Student: How does a helical minibinder hold a surface of strands and loops, where greasy side chains lie beside backbone groups that need hydrogen bonds? The target is bacterial transcription elongation factor GreA.

Target sequence: MRDVERPKASQAIAEARDKGDLSENAEYDAAKEAQGLLELKISKLEATLANARVIDESQLDDSKVHVLSTVNIRNVANNMEMTYTLVAESEADIKTGKISVSSPIGKGLLGTSVGDIAEVIVPNGVLKFKILSINR

Starting binder, our first parent: SRFVRLLRRALRMMRRGEPDEDVLRVLNMLVNESKRLGMSEEVVQRFRNFYMLWETGDEEYRELIMRILEEMIEEFQ

The two are predicted to dock like this:
Amino acid sequence: MRDVERPKASQAIAEARDKGDLSENAEYDAAKEAQGLLELKISKLEATLANARVIDESQLDDSKVHVLSTVNIRNVANNMEMTYTLVAESEADIKTGKISVSSPIGKGLLGTSVGDIAEVIVPNGVLKFKILSINR
Amino acid sequence: SRFVRLLRRALRMMRRGEPDEDVLRVLNMLVNESKRLGMSEEVVQRFRNFYMLWETGDEEYRELIMRILEEMIEEFQ
Repeated sequence: MRDVERPKASQAIAEARDKGDLSENAEYDAAKEAQGLLELKISKLEATLANARVIDESQLDDSKVHVLSTVNIRNVANNMEMTYTLVAESEADIKTGKISVSSPIGKGLLGTSVGDIAEVIVPNGVLKFKILSINR
Repeated sequence: SRFVRLLRRALRMMRRGEPDEDVLRVLNMLVNESKRLGMSEEVVQRFRNFYMLWETGDEEYRELIMRILEEMIEEFQ
């Protein structure tokens, strides 16, 4: 895409060269160098955003449990149904059903899909949960 | 009320280190009593969560459950 600022920069460069002054040549070199550095920074930022966007989309597969998912599960042994929201450890609150993704239960639920049986190793043994639904 | 007496019973049993199956029984009684009283689904789910978290044997969860029960007892007096 041709930019209005691009013609201005080109015109300034041409005018400096026409005057032939050594101090104007230094300003021309500095302006050209600054333009190149800006374009490199923009290119690196665009590459960083593209990579971050691809990673975000792959990590936000709605068919699987992720952080901030609210999951309905059933304990296979006693058929008791629970609802948990997976959160960062600093946001955990068992009173409201928010469990840390770093907890044994949270780790066992991460990456599961509806219909899976998650096996969670806890101090008292192995708990098995069927994933009934996943919401965000 | 029976609900508050069950809360106190659960907390006392937990502090005494009574067998897990006895503690879990009282937590299930709290699930049923909260439903009988028409309490919100959030409160019913809270006791189901306590039941499951107590069942894990995780000491950190157990301590948090006891602290929350203390707060609930004070609130309902």

Tutor: It has to suit both kinds of chemistry, here mainly through helices 3 and 4. All the structures and binding effects we discuss are computed estimates that await experimental confirmation.

Student: Assess whether M52N damages binding.

Tutor: It does; predicted binding suffers. Met52, on binder helix 3, rests against the target's Met82, Tyr84 and Phe129. Shorter, polar asparagine may cover that patch poorly in this parent, but the candidate has no reliable pose to show it.

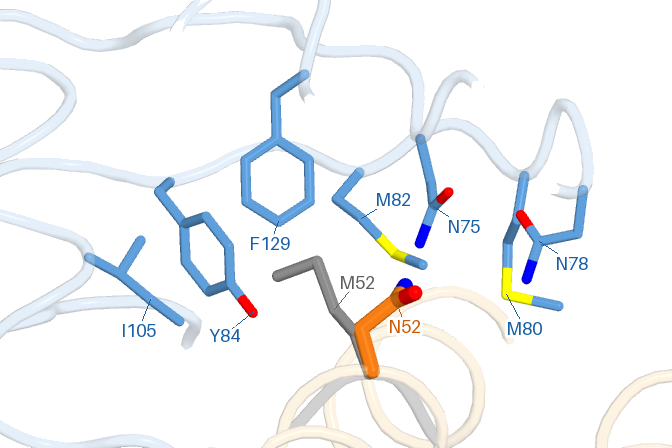
M52N overlaid on the parent's pose near target Met82, Tyr84 and Phe129, with the old side chain gray, the new orange and target residues blue. The close-ups each come from a single predicted structure, whose polar contacts are dashed; the description keeps to bonds found in a majority of the models.

Student: Would the R46Y+I68V candidate lose grip?

Tutor: Yes, its modelled grip loosens greatly, and its placement is uncertain. Binder Arg46 hydrogen-bonds to the target's Lys95 backbone, while Ile68 on helix 4 touches target Ile94 and Lys95. Either swap could be responsible.

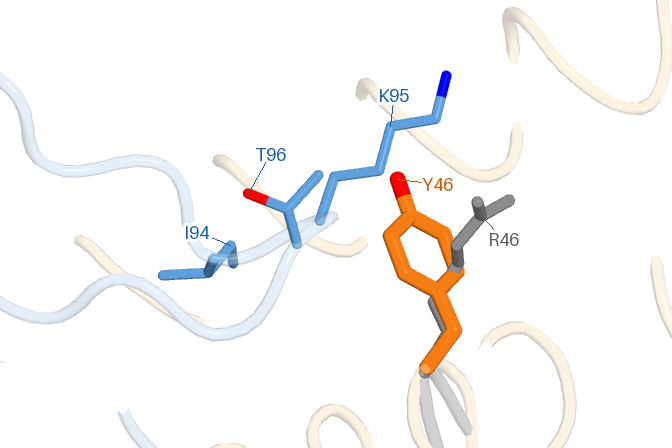
R46Y overlaid on the parent's pose near target Lys95.

Student: Predict the consequence of Q45N for engagement.

Tutor: Probably weaker engagement. Binder Gln45 only grazes target Glu81, Met82 and Thr83, and the shorter amide yields no dependable pose, so the contacts leave this unexplained.

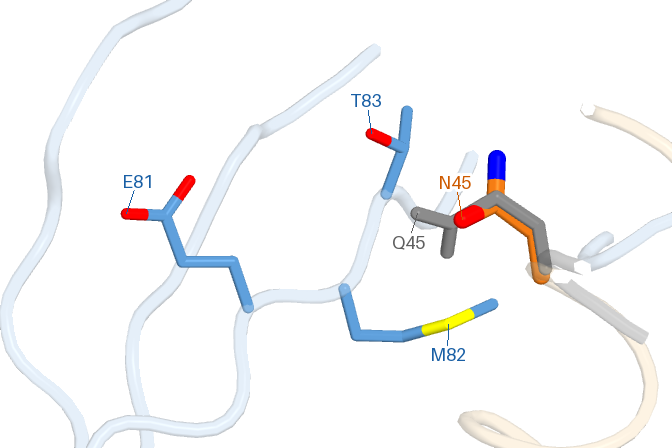
Q45N beside target Glu81, Met82 and Thr83.

Student: If N49V+F76Y were made, would binding suffer?

Tutor: No, predicted binding improves greatly, and this becomes the parent. Binder Val49 meets target Tyr84 as asparagine does, perhaps suiting the ring better by being nonpolar. Binder Phe50 gains target Ile94, while binder Arg48 loses target Met82. Position 76 on helix 4 makes no lasting contact either way, but neither swap is tested alone.

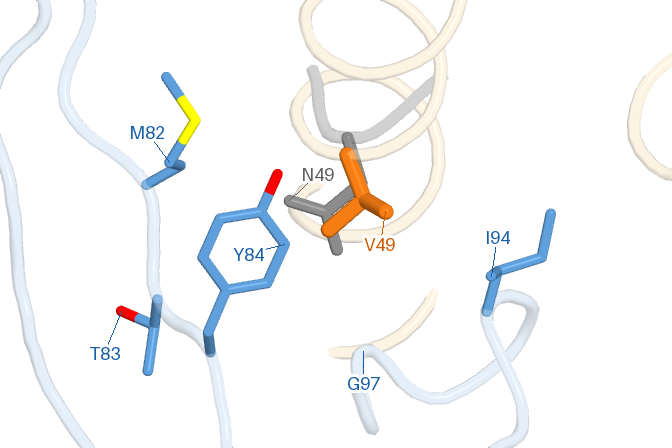
N49V beside target Tyr84.

Student: Quick question: does V49F make it bind better?

Tutor: No, it is predicted to bind worse. Phenylalanine keeps target Tyr84 and also reaches Ile94, Gly97 and Ile99. Despite the extra contacts, its bulk may disturb how the helix sits.

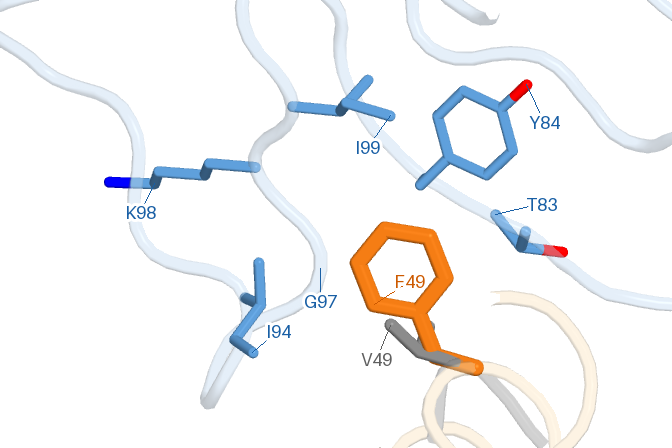
V49F among target Tyr84, Ile94, Gly97 and Ile99.

Student: Should Y51K+I68N go into affinity maturation?

Tutor: No; it severely undermines predicted binding and leaves no trustworthy pose. Binder Tyr51 lies against target Met80, and binder Ile68 against target Ile94 and Lys95. Polar replacements plausibly spoil that packing, though their effects cannot be separated.

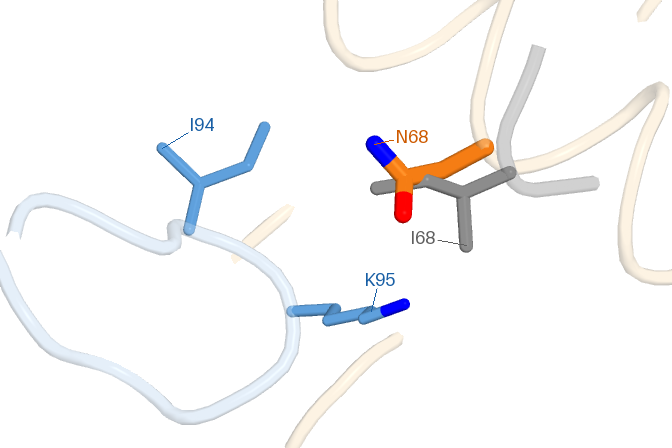
I68N beside target Ile94 and Lys95.

Student: Assess whether F50L damages binding.

Tutor: It does; computed binding suffers badly. The binder's Phe50 ring presses on target Ile94, which leucine scarcely reaches. Being hydrophobic is apparently insufficient without the ring's size or shape.

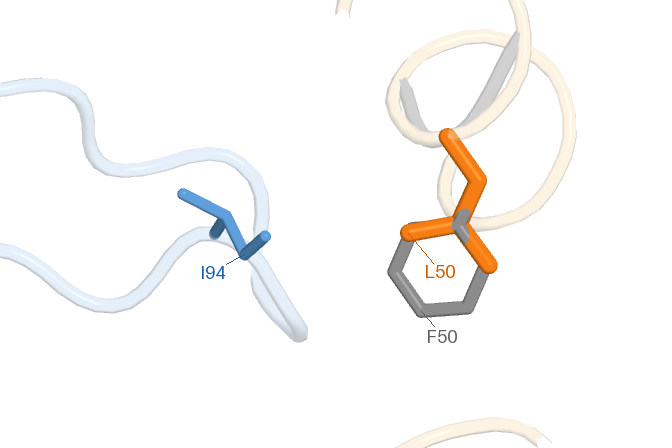
F50L beside target Ile94.

Student: Would the D58Y candidate lose grip?

Tutor: No, its modelled grip stays about the same, and the parent stays. Asp58, in a binder loop, brushes target Pro123, whereas tyrosine lies against target Pro104, Val122 and Pro123. That added contact brings no evident benefit.

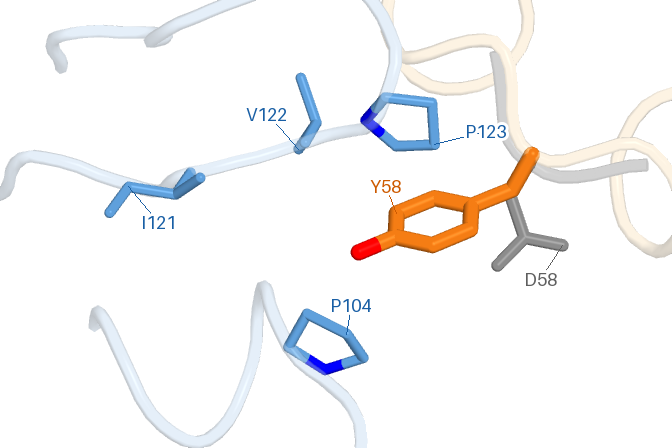
D58Y near target Pro104, Val122 and Pro123.

Student: Predict the consequence of R46F+F50I for engagement.

Tutor: Probably much weaker engagement, with no settled pose. Phenylalanine cannot supply arginine's hydrogen bond to target Lys95, and isoleucine may fall short of target Ile94. Both could contribute.

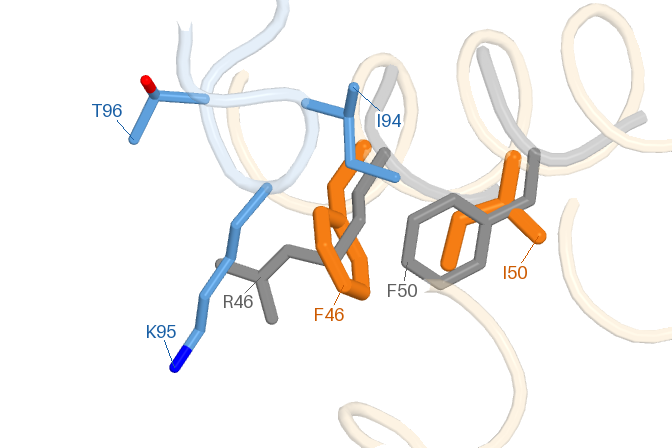
R46F+F50I overlaid on the parent's pose near target Ile94 and Lys95.

Student: If E42N were made, would binding suffer?

Tutor: Yes, it is expected to suffer. Glu42 on binder helix 3 skims target Thr96, and asparagine keeps no consistent contact. Losing negative charge near target Lys95 might matter, but such faint contacts explain little.

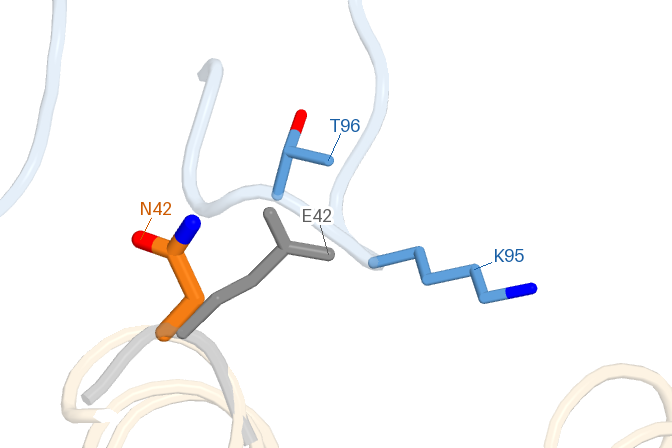
E42N near target Lys95 and Thr96.

Student: Does M52N make the present parent bind better?

Tutor: Yes, predicted binding goes up, and the swap is carried forward. Binder Met52 touches target Met82 and Phe129, while asparagine keeps only Met82, so contacts don't explain the gain. The same swap hurts without N49V+F76Y, suggesting that its value depends on its surroundings.

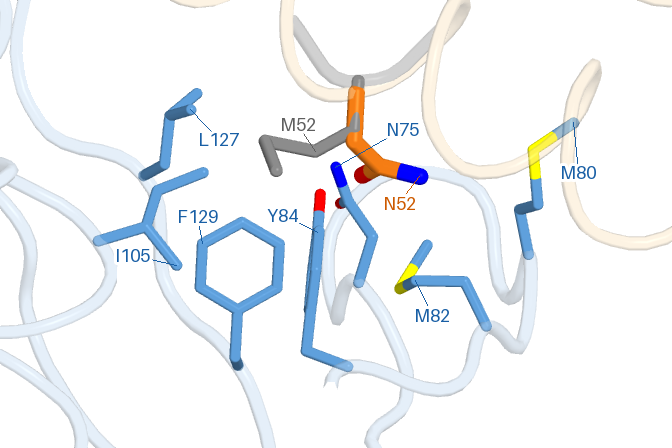
M52N near target Met82, Tyr84 and Phe129.

Student: Should Q45T go into affinity maturation?

Tutor: No; it sharply undermines computed binding. In this parent, Gln45 hydrogen-bonds to the backbone of Thr83 on a target strand. Threonine hardly touches that residue, perhaps because its hydroxyl sits too close to the helix.

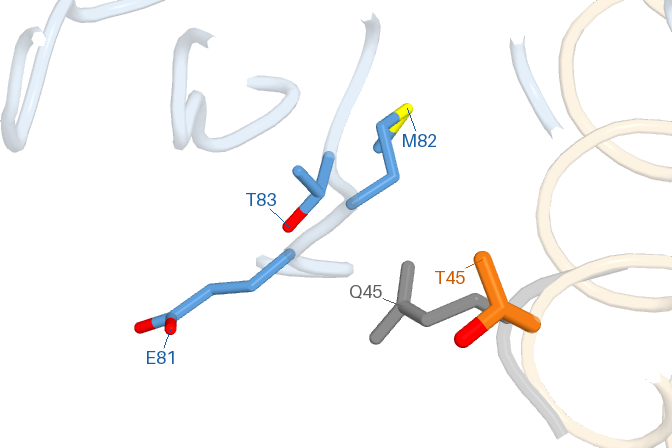
Q45T beside target Met82 and Thr83.

Student: Assess whether Q45N damages this parent's binding.

Tutor: It doesn't; predicted binding improves greatly, giving a new parent. Binder Asn45 keeps the bond to target Thr83's backbone and also nestles against that residue. Binder Glu42 gains packing with target Thr96, while binder Asn52 hydrogen-bonds to target Tyr84 and touches Phe129. The shorter amide may seat the helix more snugly, though seemingly only with earlier swaps present, since it hurts the starting design.

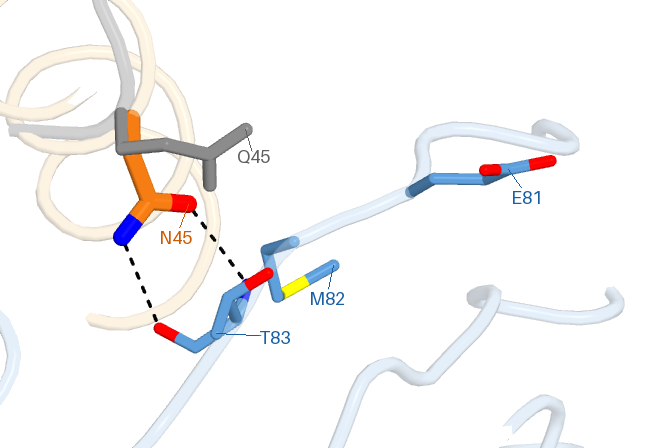
Q45N beside target Glu81, Met82 and Thr83.

Student: Would the R46W+I68V candidate lose grip?

Tutor: Yes, its modelled grip loosens drastically, with no clear placement. Tryptophan probably cannot reproduce arginine's reach to the target's Lys95 backbone, and valine trims the side chain meeting target Ile94 and Lys95. Each swap's share is unknown.

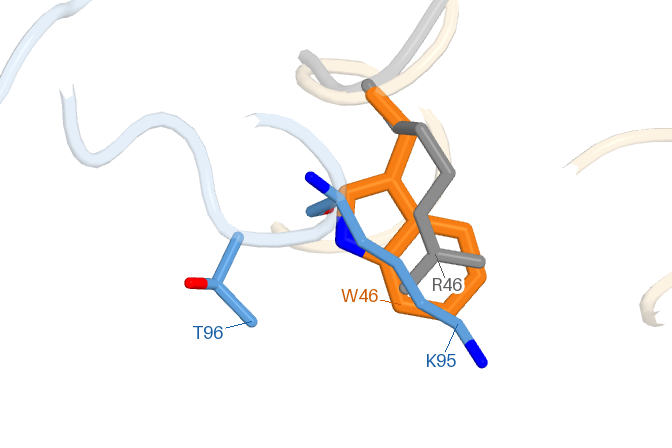
R46W overlaid on the parent's pose near target Lys95 and Thr96.

Student: Predict the consequence of V49R+N52A for engagement.

Tutor: Probably far weaker engagement. Binder Arg49 keeps target Tyr84 and adds hydrogen bonds, including to the target's Thr83 and Lys95 backbones. However, binder Asn45 loses target Thr83, and binder Glu42 loses target Thr96. Binder Ala52 retains its packing but lacks asparagine's bond to Tyr84. The new bonds may displace more useful ones.

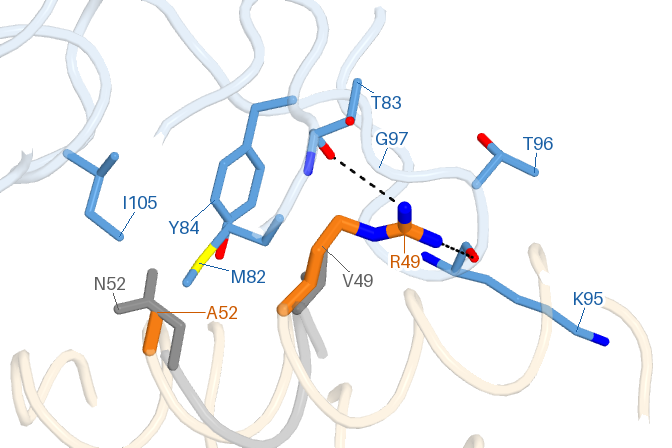
V49R+N52A near target Met82, Thr83, Tyr84 and Lys95.

Student: If R46F alone were made, would binding suffer?

Tutor: Yes, predicted binding suffers heavily, and no convincing pose emerges. Binder Arg46 sits near the like charge of target Lys95, yet its backbone bond and packing there apparently outweigh any repulsion. A phenyl ring cannot donate that bond.

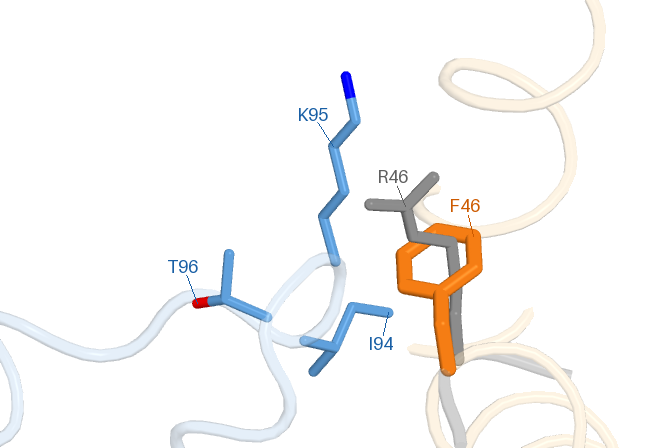
R46F overlaid on the parent's pose near target Ile94, Lys95 and Thr96.

Student: Quick question: does E55D improve binding?

Tutor: No, computed binding stays about the same, so the parent stands. Shortening Glu55 on binder helix 3 drops a hydrogen bond to target Asn75, which seems dispensable. The binder's backbone still bonds to target Asn124.

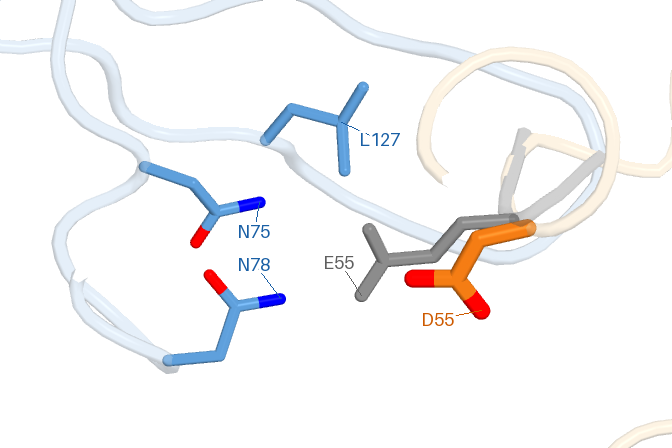
E55D near target Asn75, Asn78 and Leu127.

Student: Should F50I+I65S go into affinity maturation?

Tutor: No; it is predicted to undermine binding. Target Ile94 loses its packing with binder Phe50 and its light touch with Ile65 on helix 4. Binder Tyr61 also leaves it for target Ser103 and Pro104, and binder Asp58 gains target Pro123. These additions apparently cannot offset uncovering Ile94.

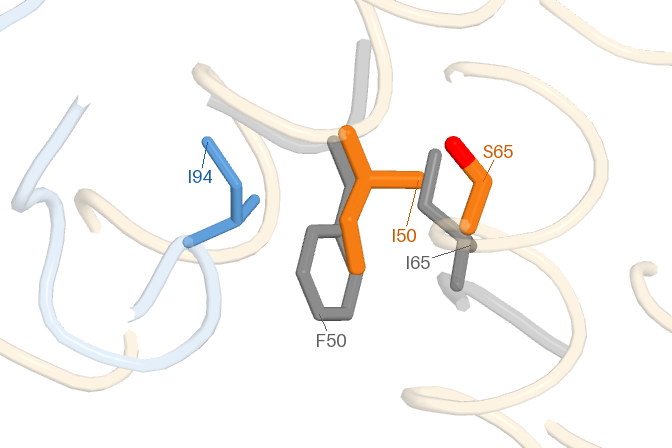
F50I+I65S beside target Ile94.

Student: Which candidate comes out best overall?

Tutor: The one carrying Q45N+N49V+M52N+F76Y. Its interface is confidently modelled, and it is predicted to bind far better than the start.

Its sequence: SRFVRLLRRALRMMRRGEPDEDVLRVLNMLVNESKRLGMSEEVVNRFRVFYNLWETGDEEYRELIMRILEEMIEEYQ

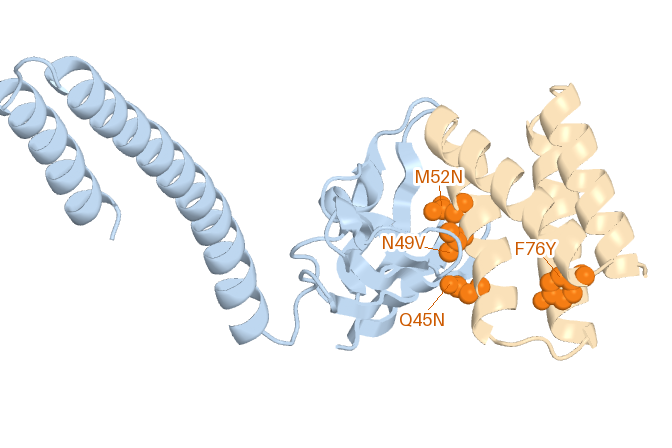
The final complex, with the target pale blue, the binder pale orange and side chains differing from the start as orange spheres.

Student: What does this target want from a binder?

Tutor: The predictions favor hydrogen bonds to its backbone beside closely fitted nonpolar packing. On binder helix 3, that means Arg46 reaching target Lys95, compact Val49 against target Tyr84, and aromatic Phe50 on target Ile94. With N49V+F76Y present, they favor a small amide at binder position 52, and then another at 45, together bonding to target Tyr84 and Thr83. Binder Tyr51 and Ile68 look worth keeping for their packing, although that evidence comes only from paired swaps.

They disfavor aromatic rings at binder position 46, bulky residues at 49, aliphatic replacements at 50, threonine at 45 and asparagine at 42. Extra contacts alone do not ensure better predicted binding, and each swap needs judging in the parent that will carry it.